The target is a type II toxin-antitoxin system RelE/ParE family toxin from Methylorubrum.

Target sequence: MHAVIETPYFLADAKSAEVTPEEVEAIKATIADDPTCGDQIKGTGGARKVRIGGKGKGKSGGYRVFFFPTPPDVPVFLLRLLSKGQKSNLTKNERNAIKAYLSTLVDDYRESVRKAAAKLRRKRKR

Starting binder: NEEEELKRALKELVEAYNEYKKITDEIAKKGELTEESLKKHFKAFNRFMAKRTEAVIALEEYEKSQ

Folding the sequences together gives this model.
């Protein structure tokens, strides 16, 4: 099961849509359980969109949650949230930014953690 | 010693968290997902995670020394 991190974009969206803490935890649990849920978003290098019901439940209700899936050792990042009545997808500029930057996300995270661990071990062995 | 290294690691972790929180608050105010904001966010996040890794290891070593 993945760790799931709320990006500042998702946090701002959730606040604006008045998403409850309970709903946020349900969103995180759904994605942590199956990071391949939902549909891939063209032009993003692998970001996905999943529809998760809101309090009102219904075929057209709830939230569309945008996230970037990762291997189990790297956190999954929640990128955006759109509620019922908002535009249904990321903008082209957002998709391009995701593609341009997040292609190296997994490697950058892994390297940062590995370097920190190696640094501390080397220091203690001296 | 292990206790002093743990104290240092925890202090640095708090500092990295505070910087990460400051940056996430700044980005959230604009709410714009851009290449620039993604880079800034994840640079701070990865630094915070690196400090967390150091603190976990320092804690483990401290516990071994007890």
């Amino acid at each position: 099961m993945h760790a799931v991190i709320e990006t500042p974009y998702f946090l701002a969206d959730a606040k604006s849509a008045e998403v409850t803490p309970e709903e946020v935890e349900a969103i995180k649990a759904t994605i942590a359980d199956d990071p391949t849920c939902g549909d891939q978003i063209k032009g993003t290098g692998g970001a996905r969109k999943v529809r998760i019901g809101g309090k009102g439940k219904g075929k057209s209700g709830g939230y569309r949650v945008f996230f970037f899936p990762t291997p189990p050792d790297v956190p999954v990042f929640l990128l955006r949230l759109l509620s019922k009545g908002q535009k249904s997808n990321l903008t082209k500029n957002e998709r391009n930014a995701i593609k341009a930057y997040l292609s190296t996300l997994v490697d950058d995270y892994r390297e940062s953690v590995r370097k920190a661990a190696a640094k501390l071990r080397r220091k203690r062995k001296r | 010693n292990e206790e002093e290294e743990l104290k240092r690691a925890l202090k640095e972790l708090v500092e990295a968290y505070n910087e990460y929180k400051k940056i996430t608050d700044e980005i959230a105010k604009k709410g714009e997902l851009t290449e620039e904001s993604l880079k800034k966010h994840f640079k701070a996040f990865n630094r915070f995670m690196a400090k967390r890794t150091e603190a976990v290891i320092a804690l483990e070593e401290y516990e071994k020394s007890q």

All structures and binding effects described here are model predictions, not experimental findings.

## Round 1: L33I

The loop mutation L33I left predicted binding essentially unchanged. Leucine sat against the target's Y9, R80, E94 and I98, and isoleucine kept all four while adding L79. The site seemed to accept either hydrophobic shape, and the starting design remained the template.

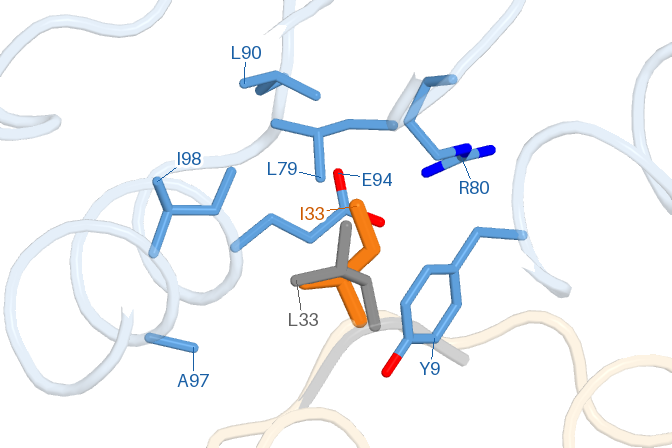
L33I near target Y9, L79, R80, E94 and I98, with the old side chain gray, the new one orange and target residues blue. Throughout, dashed lines are the polar contacts of just the one model drawn; only those that persist from model to model count as bonds in the text.

## Round 2: E2N

With E2N, in the first helix, computed binding stayed about level. Glutamate had only grazed the target's R124, and asparagine made no lasting contact, so there was probably little to lose. The mutation was not kept.

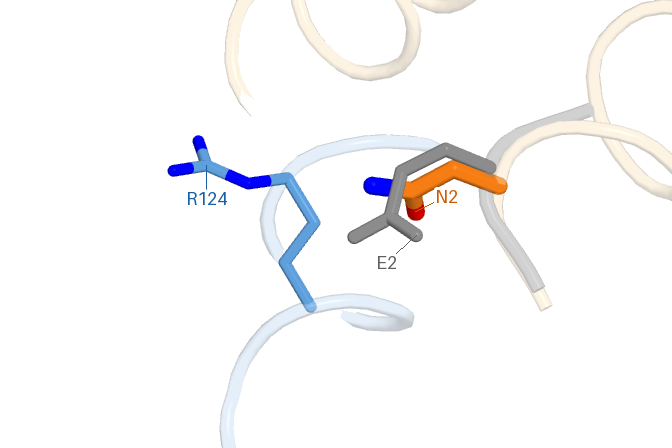
E2N near target R124.

## Round 3: E61W

E61W, late in the second helix, was predicted to improve binding. Glutamate had formed a salt bridge with the target's R124. Tryptophan gave that up but still lay against the arginine, whose long side chain and flat guanidinium group may suit a broad aromatic ring. This became the template.

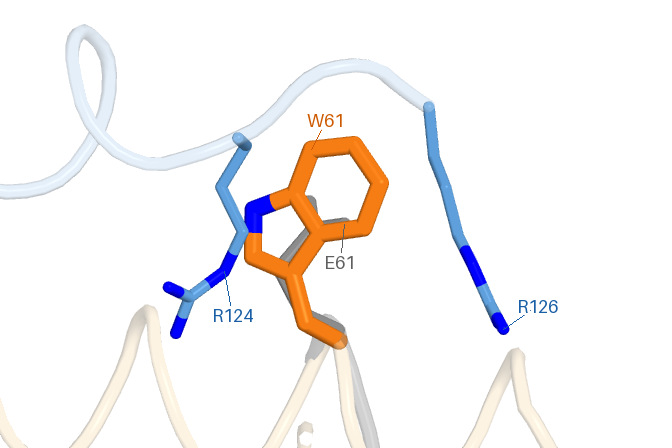
E61W with target R124 and R126.

## Round 4: F45E and A58Y

Computed binding went down sharply with F45E and A58Y in the second helix. F45 had rested on a hydrophobic patch of target I5, P75, F77 and Y109, whereas glutamate only brushed I5 and F77. Y58 made fuller contact with target L120 than alanine had. Putting a charge on that patch was a likely cost, though neither mutation was tested alone. Both were dropped.

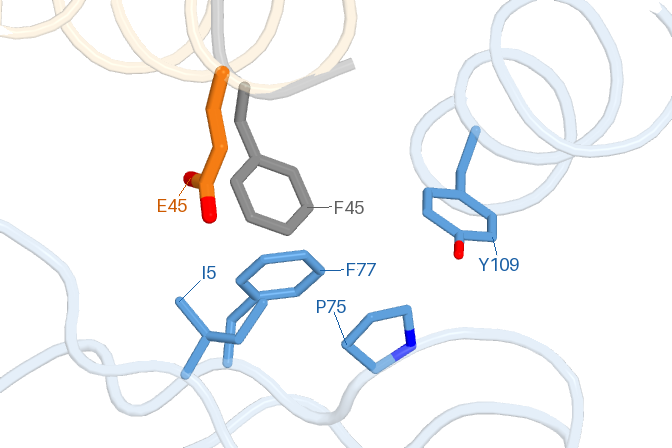
F45E with target I5, P75, F77 and Y109.

## Round 5: N46K and A50L

N46K with A50L, also in the second helix, gave a much poorer predicted binder and was discarded. Position 46 stayed marginal, skimming target Y101 and D108 instead of D108, Y109 and S112. L50 met target A116 more fully than alanine had, while the binder's T53 lost target A117. These small shifts did not explain so large a drop.

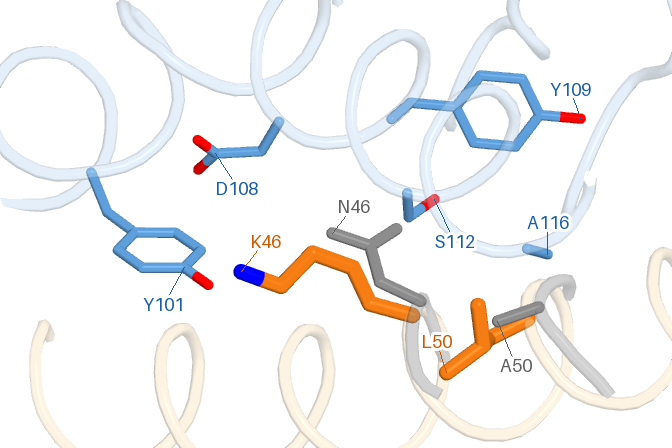
N46K and A50L with target Y101, D108, Y109, S112 and A116.

## Round 6: L33I and E54Q

Predicted binding was improved by L33I together with E54Q. I33 again added target L79. In the second helix, E54 had simply touched target A116, while glutamine also hydrogen bonded to its backbone and reached L120. An amide can donate a hydrogen bond to a backbone carbonyl, which a carboxylate cannot. Both mutations entered the template.

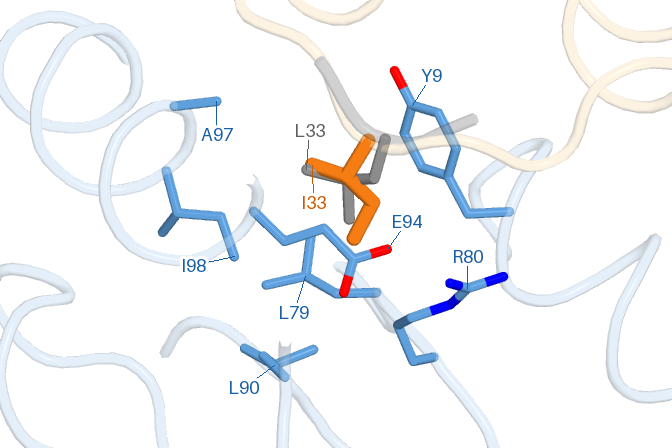
L33I with target Y9, L79, R80, E94 and I98.

## Round 7: I33L

Reverting with I33L made no real difference to predicted binding. Only the contact with target L79 disappeared. Since Q54 was still present, this pointed to E54Q as the source of the previous gain. The template kept I33.

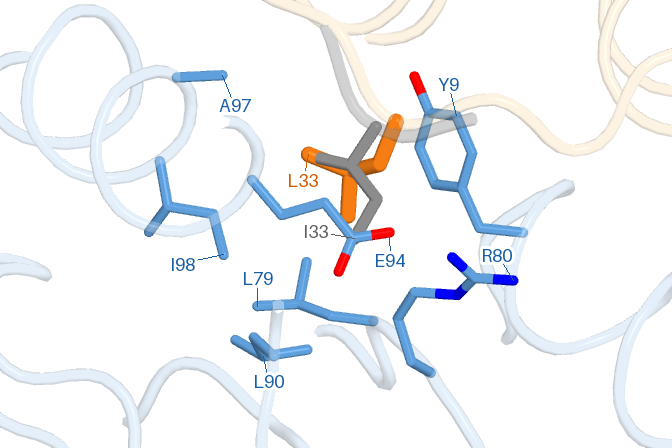
I33L with target Y9, L79, R80, E94 and I98.

## Round 8: E2I and K39M

The pair E2I and K39M was predicted to impair binding. In this template E2 formed a salt bridge with target R124, which isoleucine reduced to a simple contact. K39, in the second helix, had lain against target Y101, and methionine found no steady partner. Either loss could have mattered, and neither mutation was kept.

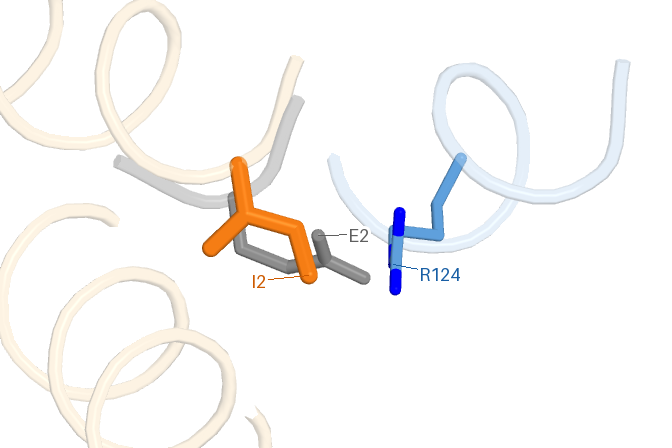
E2I beside target R124.

## Round 9: Y20F and A28P

Y20F and A28P, both in the first helix, greatly reduced predicted binding. Y20 had grazed target I5 and E6, and phenylalanine grazed only I5. A28 had sat against target P8, but proline merely brushed Y9, and the binder's L38 lost its backbone hydrogen bond to Y9. Proline may have distorted the end of the helix. The template stood.

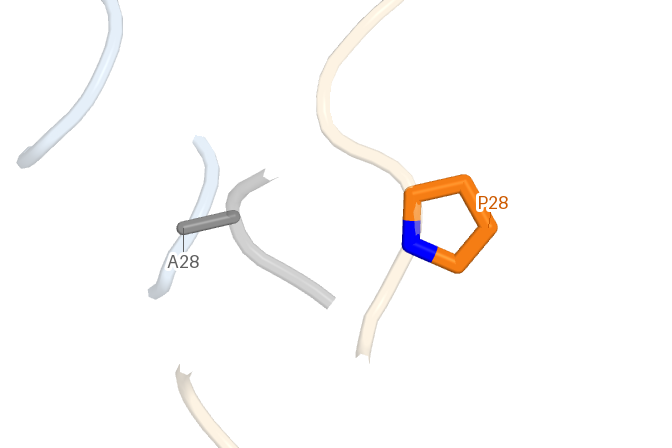
A28P, with the old binder laid onto the new pose and no target residue close enough to be drawn.

## Round 10: A28L and I57T

A far poorer predicted binder came from A28L with I57T. L28 met target A12 instead of P8, perhaps for lack of room. In the second helix, I57 had covered target A117 and L120, but the smaller, more polar threonine reached only L120. The binder's Q54 also lost its hydrogen bond. With two regions disturbed, the cause was ambiguous, and both mutations were dropped.

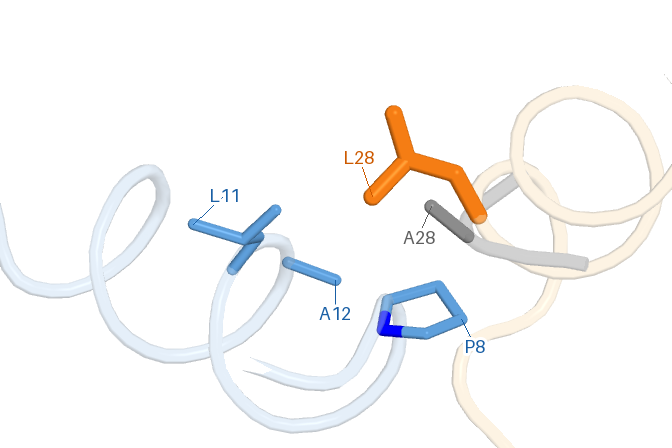
A28L with target P8, L11 and A12.

## Round 11: F45R and A58Y

Computed binding fell steeply with F45R and A58Y, which were not kept. Of phenylalanine's four target partners, arginine retained only I5. Y58 hydrogen bonded to target K123, but the pose shifted and the binder's M49 lost target Y109. Charge of either sign seemed ill suited to position 45, although A58Y accompanied both attempts and could have shared the blame.

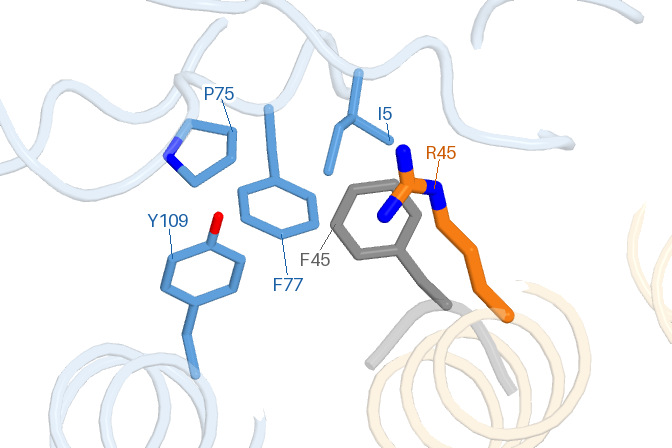
F45R with target I5, P75, F77 and Y109.

## Round 12: W61E

The reversal W61E lowered computed binding. Tryptophan by now spanned target L120, R121 and R124. Glutamate restored the salt bridge but touched only R124, and the binder's Q54 lost its hydrogen bond. As in round 3, broad coverage appeared to be worth more than the charge pair, so W61 stayed.

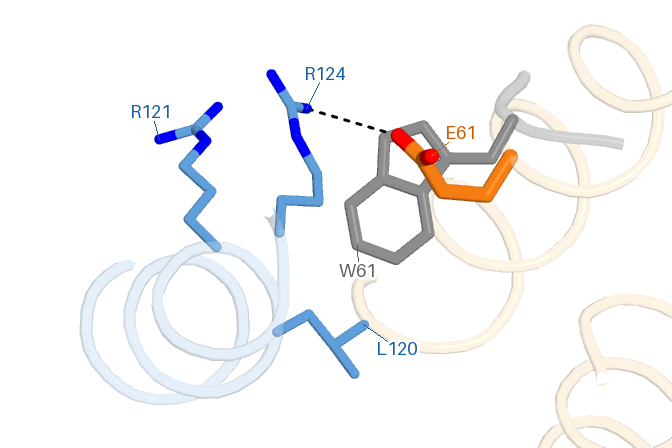
W61E with target L120, R121 and R124.

## Round 13: E2D and E35L

E2D with E35L produced a better predicted binder. Aspartate preserved the salt bridge to target R124. Early in the second helix, E35 had only skimmed target A97, A100 and Y101, whereas leucine settled against A100 and Y101. That nonpolar contact was a plausible source of the gain, though it was not isolated. Both mutations joined the template.

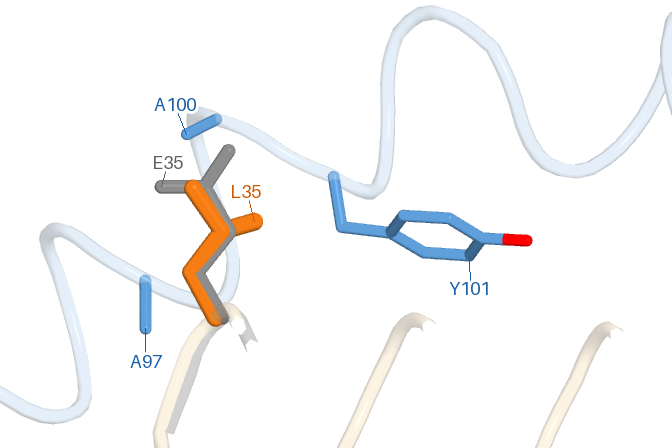
E35L with target A97, A100 and Y101.

## Round 14: H41W and I57V

Predicted binding was reduced by H41W and I57V in the second helix. Histidine had touched target P8, and tryptophan added I5, T7 and F77, but the binder's F45 lost target P75, possibly through crowding. Valine, like threonine earlier, failed to reach target A117, and the binder's Q54 again lost its hydrogen bond. The template was retained.

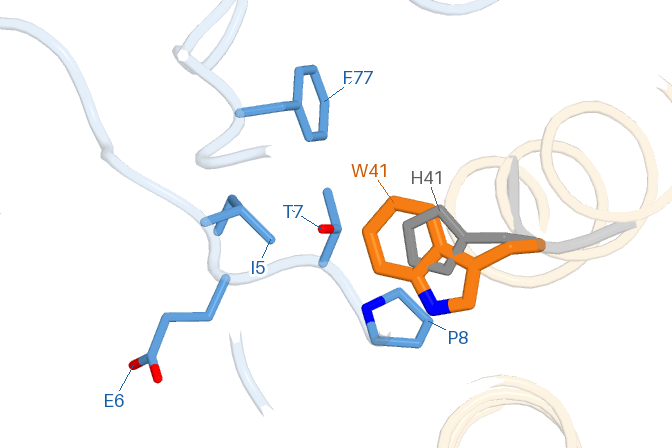
H41W with target I5, T7, P8 and F77.

## Round 15: L35Q and S37F

L35Q and S37F were predicted to impair binding severely. Q35 touched target A97 and A100 but let go of Y101. S37, early in the second helix, had hydrogen bonded to target Y9; phenylalanine, lacking a hydroxyl, hardly met it. The binder's L38 also lost Y9, while its E32 and T34 formed backbone hydrogen bonds there, suggesting a local rearrangement. Neither mutation was kept.

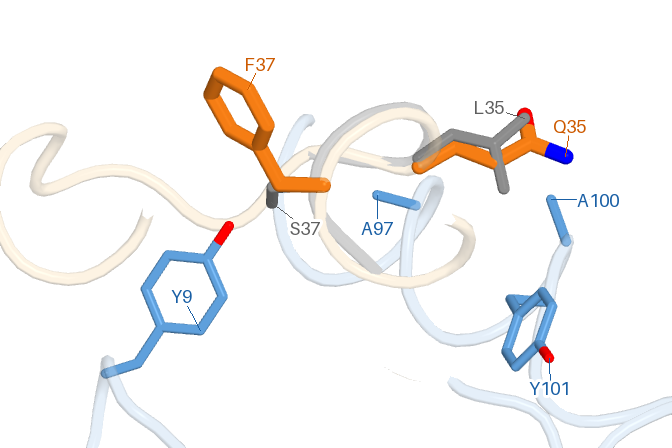
L35Q and S37F with target Y9, A97, A100 and Y101.

## Round 16: A28I

On its own, A28I sent computed binding far down and was discarded. Isoleucine touched target L11 instead of P8. The binder's T24 also lost target P8, I27 lost Y9, and I33 lost R80. A side chain larger than alanine apparently forced this region to reseat, consistent with the leucine and proline results.

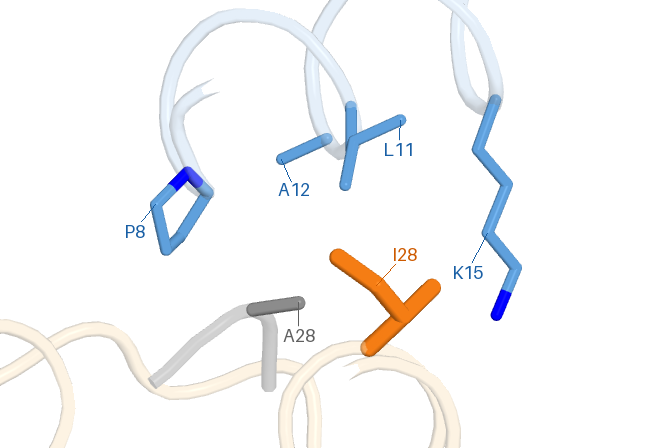
A28I with target P8, L11, A12 and K15.

## What the predictions favor

The best design came from round 13 and carried E2D, L33I, E35L, E54Q and E61W. It was a far better predicted binder than the start, with a confidently modelled interface.

Final binder: NDEEELKRALKELVEAYNEYKKITDEIAKKGEITLESLKKHFKAFNRFMAKRTQAVIALEWYEKSQ

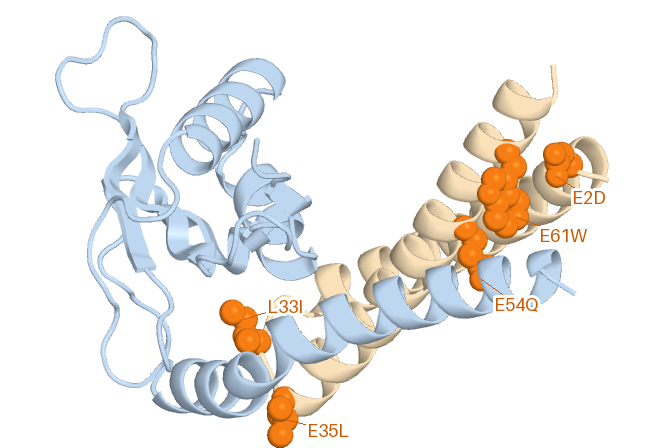
The whole final complex, with the target pale blue, the binder pale orange and side chains that differ from the start as orange spheres.

Around the target's P8 and Y9, the predictions favored a close fit from binder T24, I27, H41 and a small A28, with S37 and L38 hydrogen bonding to Y9. Leucine and isoleucine served equally at binder position 33. In the middle of the interface, the best design placed L35, L38 and K39 against target Y101, and aromatic F42 and F45 on the hydrophobic surface around target F77.

Along the target's last helix, the predictions favored a hydrogen-bonding glutamine at binder position 54 and a broad tryptophan at 61. I57 spanning target A117 and L120, and an acidic residue at binder position 2 facing R124, also looked worth keeping.

The clearest things to avoid were added bulk at binder position 28 and trading W61 for a salt bridge. Charge at 45, a bulky nonpolar residue at 37 and smaller side chains at 57 also accompanied poorer predicted binding, though only in paired mutations.